# Editing a nanobody against a core-binding domain protein

The target is a core-binding (CB) domain-containing protein from Eubacteriales; the sequence used here may be just one of its domains. The site spans a helical surface and an adjoining loop, with a mix of polar, charged and hydrophobic side chains.

Target sequence: MIKSDDMTVNKLIEQYLDLKTNLAVSTKENYTHIYEKNIKDTKLGKSKVKDIKKMDIQAFYAYLFTKRNFCRGTIQLYQNILFPAFQMAVDNDIIRKNPCNGCMKEYTRGSMSSTKYPLWILGLKN

Starting nanobody: QVQLQESGGGLVQAGGSLRLSCAASGSIADFDWVGWYRQAPGKQREFVAISVSDDPSYAGSVKGRFTISRDNAKNTVYLQMNSLEPEDTAVYYCNVLKNRKEYWGQGTQVTVSA

Predicted structure:
Amino acid sequence: MIKSDDMTVNKLIEQYLDLKTNLAVSTKENYTHIYEKNIKDTKLGKSKVKDIKKMDIQAFYAYLFTKRNFCRGTIQLYQNILFPAFQMAVDNDIIRKNPCNGCMKEYTRGSMSSTKYPLWILGLKN
Amino acid sequence: QVQLQESGGGLVQAGGSLRLSCAASGSIADFDWVGWYRQAPGKQREFVAISVSDDPSYAGSVKGRFTISRDNAKNTVYLQMNSLEPEDTAVYYCNVLKNRKEYWGQGTQVTVSA
């Protein structure tokens, strides 16, 4: 039985990628580099799996969208890593509910829409 | 359904530079990632670089010498290779993800002479 108190999101993702047999070697390697670049050193990555709420995932995607200027398709790529990793945690009774559920819908419904903050509101005019 | 065509390979002396191109048959703005792998004779294909929304990652052996980039208007992905070493000799393959499917080009040969 995996001890849920100590499992971090980083460890969960690493175990998921290591155990996934139906991904091509290149896909695993590409996902590993993406994870190492933009998840591993973050608050999300270092947090305990059992402490993660939907709002934490939403905040991470909002950061990617607003601060990193990543498009929706790129955020979907991060969802494609995180969702099955957290589903593995659900399937192993580490958590009861996948916090990634619905995170792309709530994001899409304008929680961090760029149309809320046009440049003239921010005082940037040239 | 995605077709990729690499070009720009060739013979170069150590210390030289090459720029590889990968032309795509569709809009590269739609790709979830773009990347490069290489395969030297008798070795397994190995990771070189990946870019997600122009946020690149590199293999340690090429970091600082290679730069991945893209030009969405030309539907082309680039790999700028500087300070080339004989160990960089390989067939270089373009790699992309679209709609959860990976696609590969046919490869272009890069040969670095001592």
């Amino acid at each position: 039985m995996i001890k849920s108190d100590d499992m971090t999101v980083n460890k969960l993702i690493e175990q998921y990628l290591d155990l996934k047999t139906n991904l091509a070697v290149s896909t695993k390697e590409n996902y590993t580099h993406i994870y190492e670049k933009n998840i591993k050193d973050t608050k999300l990555g270092k947090s305990k799996v059992k402490d993660i709420k939907k709002m934490d995932i939403q905040a991470f995607y909002a950061y990617l969208f607003t601060k990193r200027n990543f498009c929706r398709g790129t955020i979907q790529l991060y969802q494609n890593i995180l969702f099955p990793a957290f589903q593995m945690a659900v399937d192993n009774d580490i958590i009861r509910k996948n916090p990634c559920n619905g995170c792309m819908k709530e994001y899409t419904r304008g929680s961090m829409s760029s149309t809320k903050y046009p440049l003239w509101i921010l005082g940037l005019k040239n | 359904q995605v077709q990729l065509q690499e070009s720009g390979g060739g013979l170069v002396q150590a210390g030289g530079s090459l720029r590889l191109s990968c032309a795509a048959s569709g809009s590269i703005a739609d790709f979830d990632w773009v990347g490069w792998y290489r395969q030297a004779p008798g070795k397994q294909r190995e990771f070189v670089a990946i870019s997600v929304s122009d946020d690149p990652s590199y293999a340690g052996s090429v970091k600082g010498r290679f730069t991945i980039s893209r030009d969405n208007a030309k539907n082309t992905v680039y790999l700028q290779m500087n300070s080339l070493e004989p160990e960089d000799t390989a067939v270089y393959y373009c790699n992309v993800l679209k709609n959860r499917k990976e696609y590969w080009g046919q490869g272009t040969q890069v040969t670095v002479s001592a």

Every contact and outcome below is predicted from modeled complexes, not measured. Numbering runs sequentially along each chain and follows no antibody scheme. Each mutant is built on and compared with the incumbent, the best design so far. Edited residues always belong to the binder.

## Arginine 100 to phenylalanine

In CDR3, Arg100 hydrogen-bonds to target Asn80. With phenylalanine there, the mutant ranks worse. The model cannot place it reliably on the target, so no contacts explain the result.

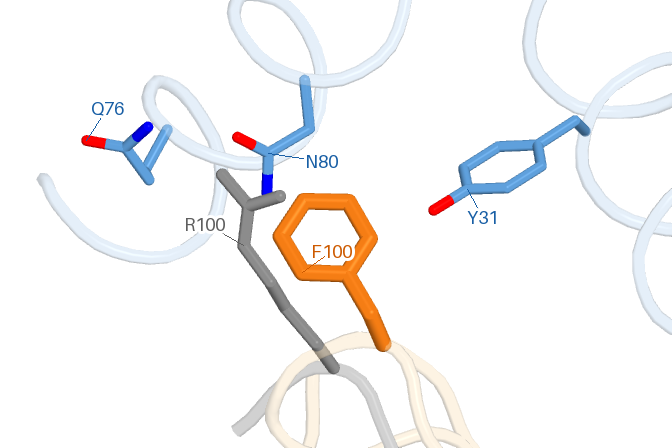
Arginine 100 to phenylalanine, with the old side chain gray, the new one orange, and target Tyr31, Gln76 and Asn80 blue. The close-ups each come from a single predicted structure, whose polar contacts are dashed; some don't hold up in repeat predictions, and the text doesn't count them.

## Proline 56 to threonine and glutamate 102 to asparagine

The backbone of Pro56, in CDR2, hydrogen-bonds to target Lys37. Glu102, in CDR3, bonds to target Ser26 and Thr27 and rests against the latter. The double mutant ranks far worse and has no reliable pose. Asparagine may be too short to replace glutamate's hydrogen bonds, but neither edit is tested alone.

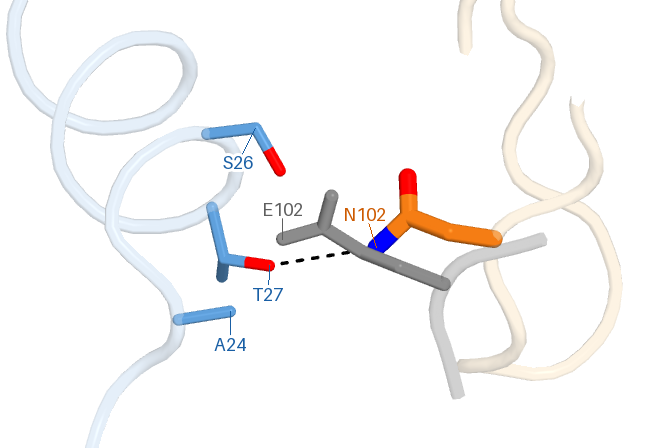
Glutamate 102 to asparagine, near target Ala24, Ser26 and Thr27.

## Isoleucine 50 to methionine

Ile50, in CDR2, lies against target Asn30 and Ile34. Methionine makes binding less likely, by the model. It touches the same residues, but the binder's framework Tyr37 loses its packing against target Asn30, suggesting that the longer chain disturbs a neighbor.

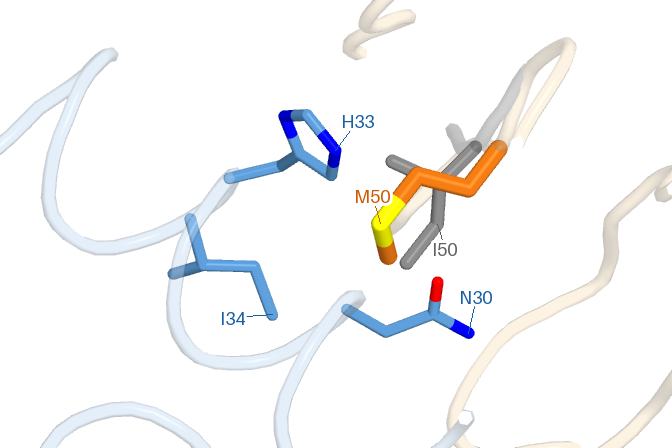
Isoleucine 50 to methionine, beside target Asn30, His33 and Ile34.

## Serine 53 to glutamate

Ser53, in CDR2, touches target Phe70 and Thr74 and hydrogen-bonds to the latter. The glutamate mutant ranks better and becomes the incumbent.

Glu53 keeps that bond and reaches target Cys71, touching it and bonding to its backbone. A carboxylate is a good acceptor for a loop's exposed backbone amide, which probably outweighs the contact lost between binder Trp33 and target Leu77.

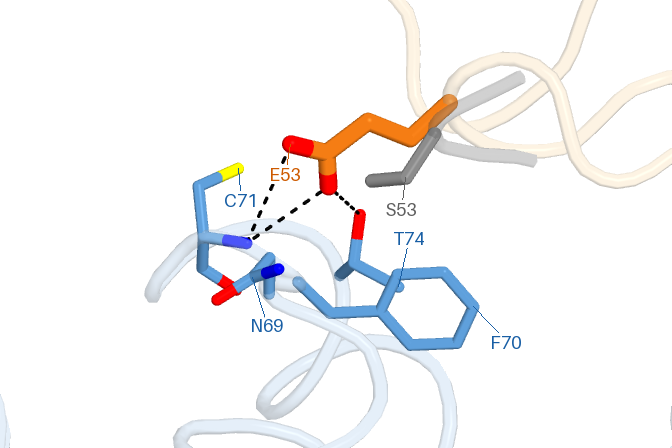
Serine 53 to glutamate, with target Asn69, Phe70, Cys71 and Thr74.

## Proline 56 to tyrosine

Pro56, with its backbone bond to target Lys37, now changes alone. The mutant ranks far better, and tyrosine is carried forward.

Tyr56 makes only the same backbone bond, but its surroundings shift. Binder Asp54 gains a salt bridge to target Arg68, and binder Trp33 regains target Leu77. Binder Glu53 moves its packing from target Cys71 to Thr74, which binder Val52 leaves, and binder Asp55 loses its salt bridge to target Lys37. Removing proline's rigid ring may let CDR2 settle more favorably.

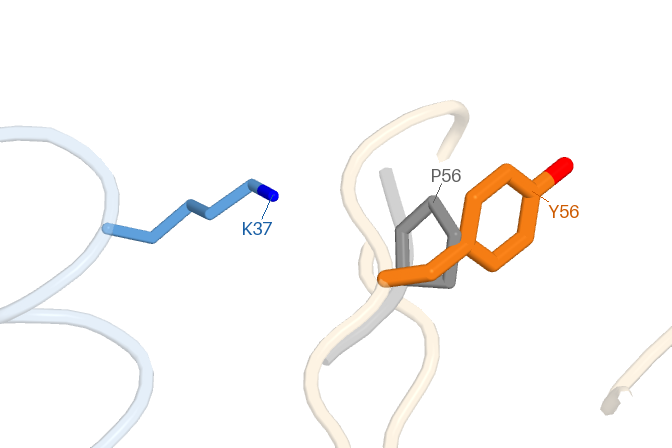
Proline 56 to tyrosine, next to target Lys37.

## Arginine 100 to phenylalanine, with Glu53 and Tyr56 present

Arg100 still bonds to target Asn80 in this incumbent. This time, phenylalanine ranks about the same and is not kept. Its ring lies against target Gln76, Leu77 and Asn80, while binder Ile50 loses target Ile34, so gains and losses may cancel. The same edit can fare differently in different backgrounds.

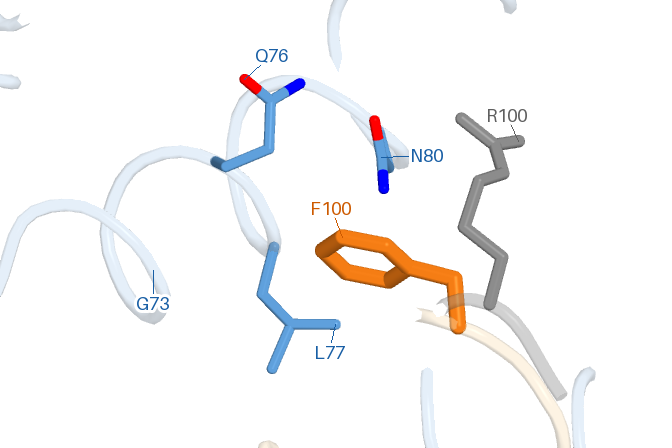
Arginine 100 to phenylalanine, among target Gly73, Gln76, Leu77 and Asn80.

## Aspartate 32 to glutamate

Asp32, in CDR1, only grazes target Gly73 and Leu77. Glutamate leaves the ranking essentially unchanged, and the incumbent stays. The same charge and equally faint contacts probably explain why.

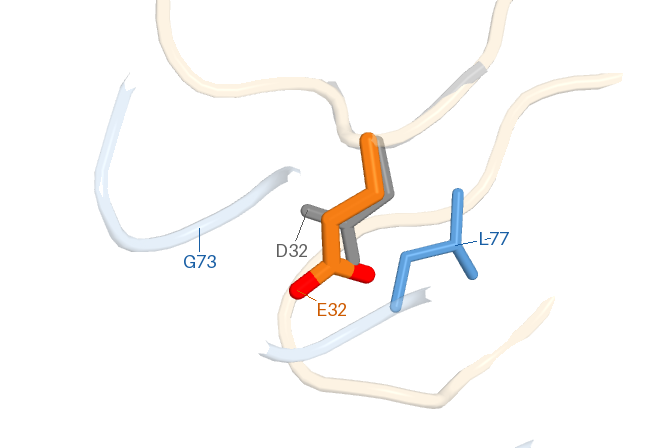
Aspartate 32 to glutamate, near target Gly73 and Leu77.

## Isoleucine 50 to valine and aspartate 54 to asparagine

Ile50 touches target Asn30 and Ile34, while Asp54, also in CDR2, pairs with target Arg68. By the model, this mutant is far less likely to bind.

Val50 reaches only target Asn30, neutral Asn54 merely brushes target Phe70, and binder Glu53 loses its packing against target Thr74. The missing salt bridge is a plausible cause, though the two edits cannot be separated.

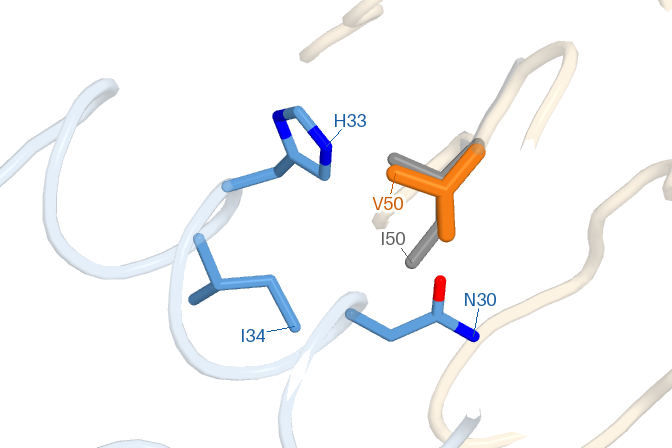
Isoleucine 50 to valine, with target Asn30, His33 and Ile34.

## Aspartate 32 to glutamate and arginine 100 to phenylalanine

Two earlier edits now come together, replacing Asp32, at the fringe of target Gly73 and Leu77, and Arg100, bonded to target Asn80. The pair ranks better, and both edits join the incumbent.

Phe100 rests on target Gln76 and Leu77, the leucine being a natural partner for a nonpolar ring. Glu32 remains peripheral, and binder Glu102 loses its packing and backbone bond with target Thr27. The contacts do not explain why two individually neutral edits help together.

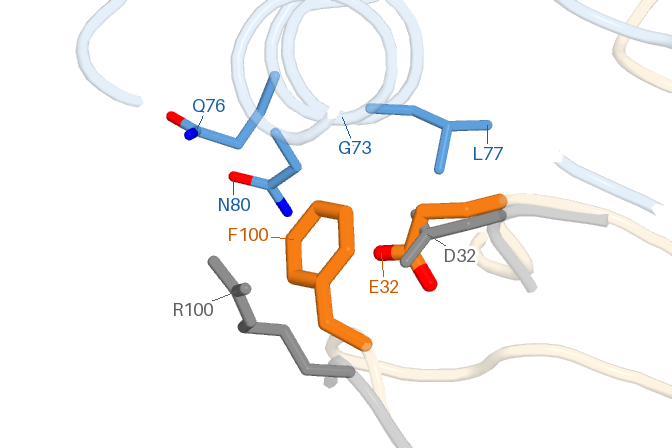
Arginine 100 to phenylalanine and aspartate 32 to glutamate, with target Gly73, Gln76, Leu77 and Asn80.

## Phenylalanine 100 to aspartate

Phe100 covers target Gln76 and Leu77. Aspartate in its place ranks worse. It hardly reaches target Asn80, and although binder Glu32 gains contact with target Gly73, a short, charged side chain probably cannot replace the ring's packing.

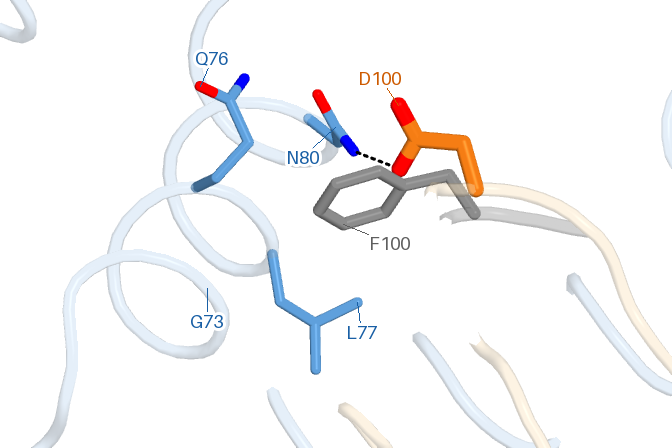
Phenylalanine 100 to aspartate, near target Gly73, Gln76, Leu77 and Asn80.

## Isoleucine 50 to tyrosine and serine 57 to phenylalanine

In the incumbent's CDR2, Ile50 touches target Asn30 and Ser57 touches target His33. With aromatic rings at both positions, the mutant ranks far worse.

Tyr50 hydrogen-bonds to target Asn30 and His33, and Phe57 meets target His33, Ile34 and Lys37. However, binder Trp33 loses target Ile34, and binder Tyr37 trades its bond to target Ser26 and packing against Asn30 for a bond to Glu29. The added bulk seems to buy new contacts at the expense of more useful ones.

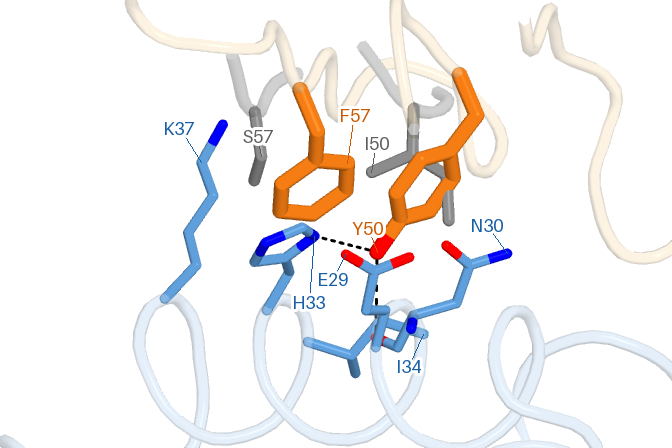
Isoleucine 50 to tyrosine and serine 57 to phenylalanine, with target Glu29, Asn30, His33, Ile34 and Lys37.

## Tyrosine 56 to phenylalanine and serine 57 to arginine

Tyr56 bonds through its backbone to target Lys37, and Ser57 sits against target His33. The model finds the double mutant less likely to bind. Arg57 touches both target residues and forms a salt bridge with target Glu36, but Phe56 loses the backbone bond. The loop may have shifted, through either edit or both.

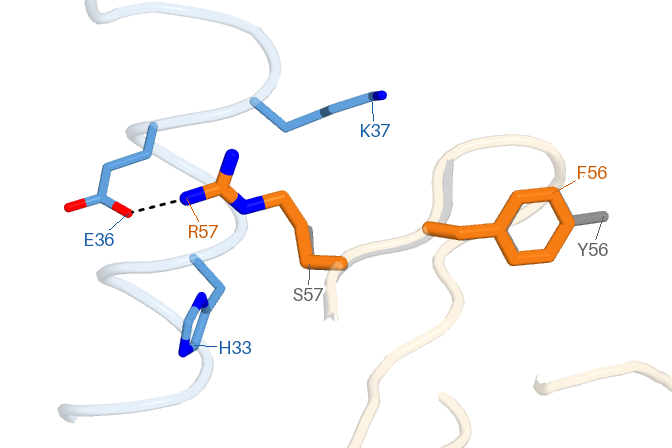
Serine 57 to arginine and tyrosine 56 to phenylalanine, beside target His33, Glu36 and Lys37.

## Glutamate 53 to asparagine

Glu53 lies against target Phe70 and Thr74, hydrogen-bonding to Thr74 and the Cys71 backbone. Asparagine ranks worse. It keeps all of these except the bond to target Cys71, which the shorter, neutral side chain probably cannot reach.

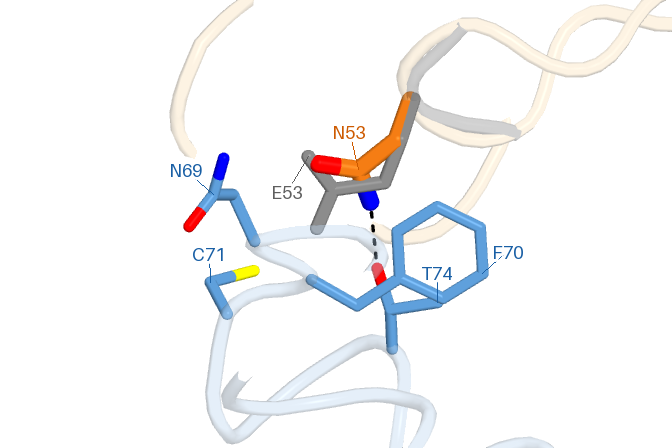
Glutamate 53 to asparagine, with target Asn69, Phe70, Cys71 and Thr74.

## Glutamate 53 to arginine and phenylalanine 100 to aspartate

Glu53 links target Cys71 and Thr74, while Phe100 covers target Gln76 and Leu77. Changing both gives a far worse rank. Arg53 loses the bond to target Cys71, and Asp100 exchanges the ring's packing for a hydrogen bond to target Asn80. Both losses may contribute.

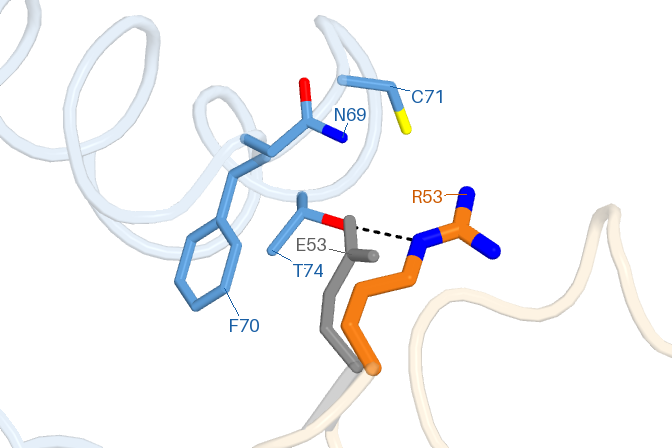
Glutamate 53 to arginine in the double mutant, near target Asn69, Phe70, Cys71 and Thr74.

## Tryptophan 33 to tyrosine

Trp33, in CDR1, spans target Thr27, Asn30, Tyr31, Ile34 and Leu77. With tyrosine, binding is predicted to be far less likely.

Tyr33 hydrogen-bonds to target Asn30 but packs only against that residue and Leu77, and binder Ser57 loses target His33. The smaller ring apparently cannot fill the space between the helices as the broad indole does.

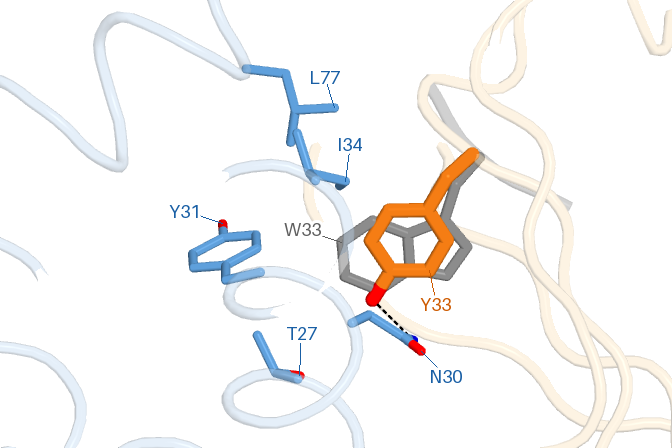
Tryptophan 33 to tyrosine, among target Thr27, Asn30, Tyr31, Ile34 and Leu77.

## Valine 52 to leucine

Val52, in CDR2, nestles against target Ile34 and Leu77. The leucine mutant ranks far worse. Leu52 keeps target Ile34 and reaches Thr74 and Tyr78, but loses Leu77. Since both side chains are hydrophobic, size or shape is the likely problem.

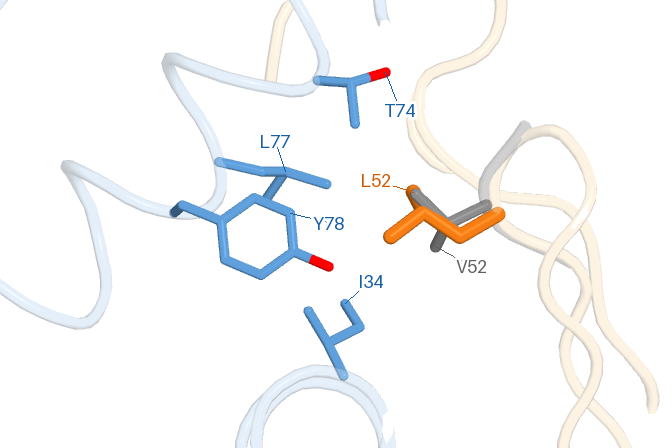
Valine 52 to leucine, with target Ile34, Thr74, Leu77 and Tyr78.

## Phenylalanine 100 to tyrosine

This edit adds a hydroxyl to the ring lying on target Gln76 and Leu77. The mutant ranks about level with the incumbent, so phenylalanine stays. Tyr100 preserves the packing and bonds to the backbone of target Gly73, which may only repay the cost of taking the hydroxyl out of water.

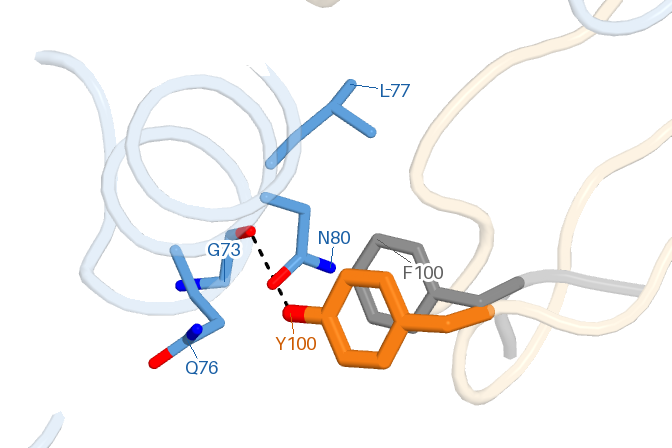
Phenylalanine 100 to tyrosine, beside target Gly73, Gln76, Leu77 and Asn80.

## Leucine 97 to isoleucine

Leu97, in CDR3, makes only glancing contact with target Leu77. Its isomer ranks far worse and yields no dependable pose. The contacts do not explain this; branching nearer the backbone might alter the shape of CDR3.

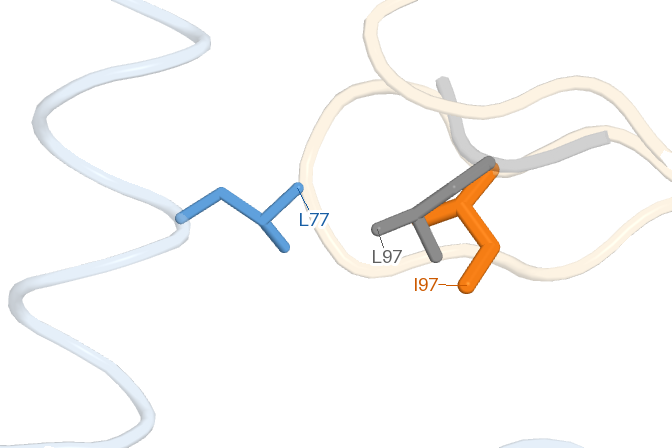
Leucine 97 to isoleucine near target Leu77, with the mutant laid onto the incumbent's pose.

## Glutamate 53 to arginine

The charge reversal at Glu53, partner of target Phe70, Cys71 and Thr74, now comes alone. The mutant is far less likely to bind, by the model.

Arg53 retains target Phe70 and Thr74 but loses the Cys71 bond, while binder Glu32 gains contact with target Leu77. Arginine's side chain cannot accept a bond from a backbone amide, and its bulk and positive charge near target Arg68 may explain why it costs more than asparagine.

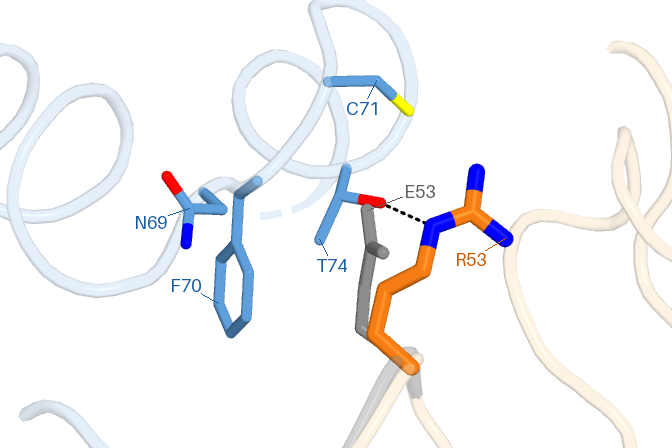
Glutamate 53 to arginine alone, with target Asn69, Phe70, Cys71 and Thr74.

## The final design and what the target favors

The best design carries serine 53 to glutamate, proline 56 to tyrosine, aspartate 32 to glutamate and arginine 100 to phenylalanine. It ranks far better than the start, and its interface is predicted with confidence.

Final nanobody: QVQLQESGGGLVQAGGSLRLSCAASGSIADFEWVGWYRQAPGKQREFVAISVEDDYSYAGSVKGRFTISRDNAKNTVYLQMNSLEPEDTAVYYCNVLKNFKEYWGQGTQVTVSA

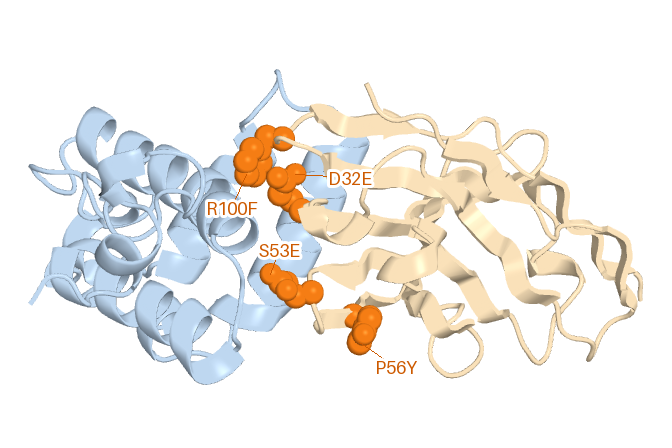
The final complex, with the target pale blue, the binder pale orange, and side chains that differ from the start as orange spheres.

The predictions favor a closely fitted hydrophobic center, with the binder's broad Trp33 and compact Val52 against target Ile34 and Leu77, and binder Ile50 alongside. Around it, binder Tyr37, Asn95 and Glu102 hydrogen-bond to the target helix bearing Ser26, Thr27 and Asn30, though none is edited alone.

In CDR2, they favor an acceptor at position 53 long enough to reach the target's Cys71 backbone, aspartates at 54 and 55 facing target Arg68, and tyrosine over proline at 56. Binder position 100 suits an aromatic ring over target Gln76 and Leu77, with a gain seen only alongside binder Glu32.

The predictions argue against arginine at binder position 53, aspartate at 100, a smaller ring at 33, and larger side chains at 50 or 52. Even an edit as mild as leucine 97 to isoleucine can be costly, and added contacts alone are no promise of a better rank.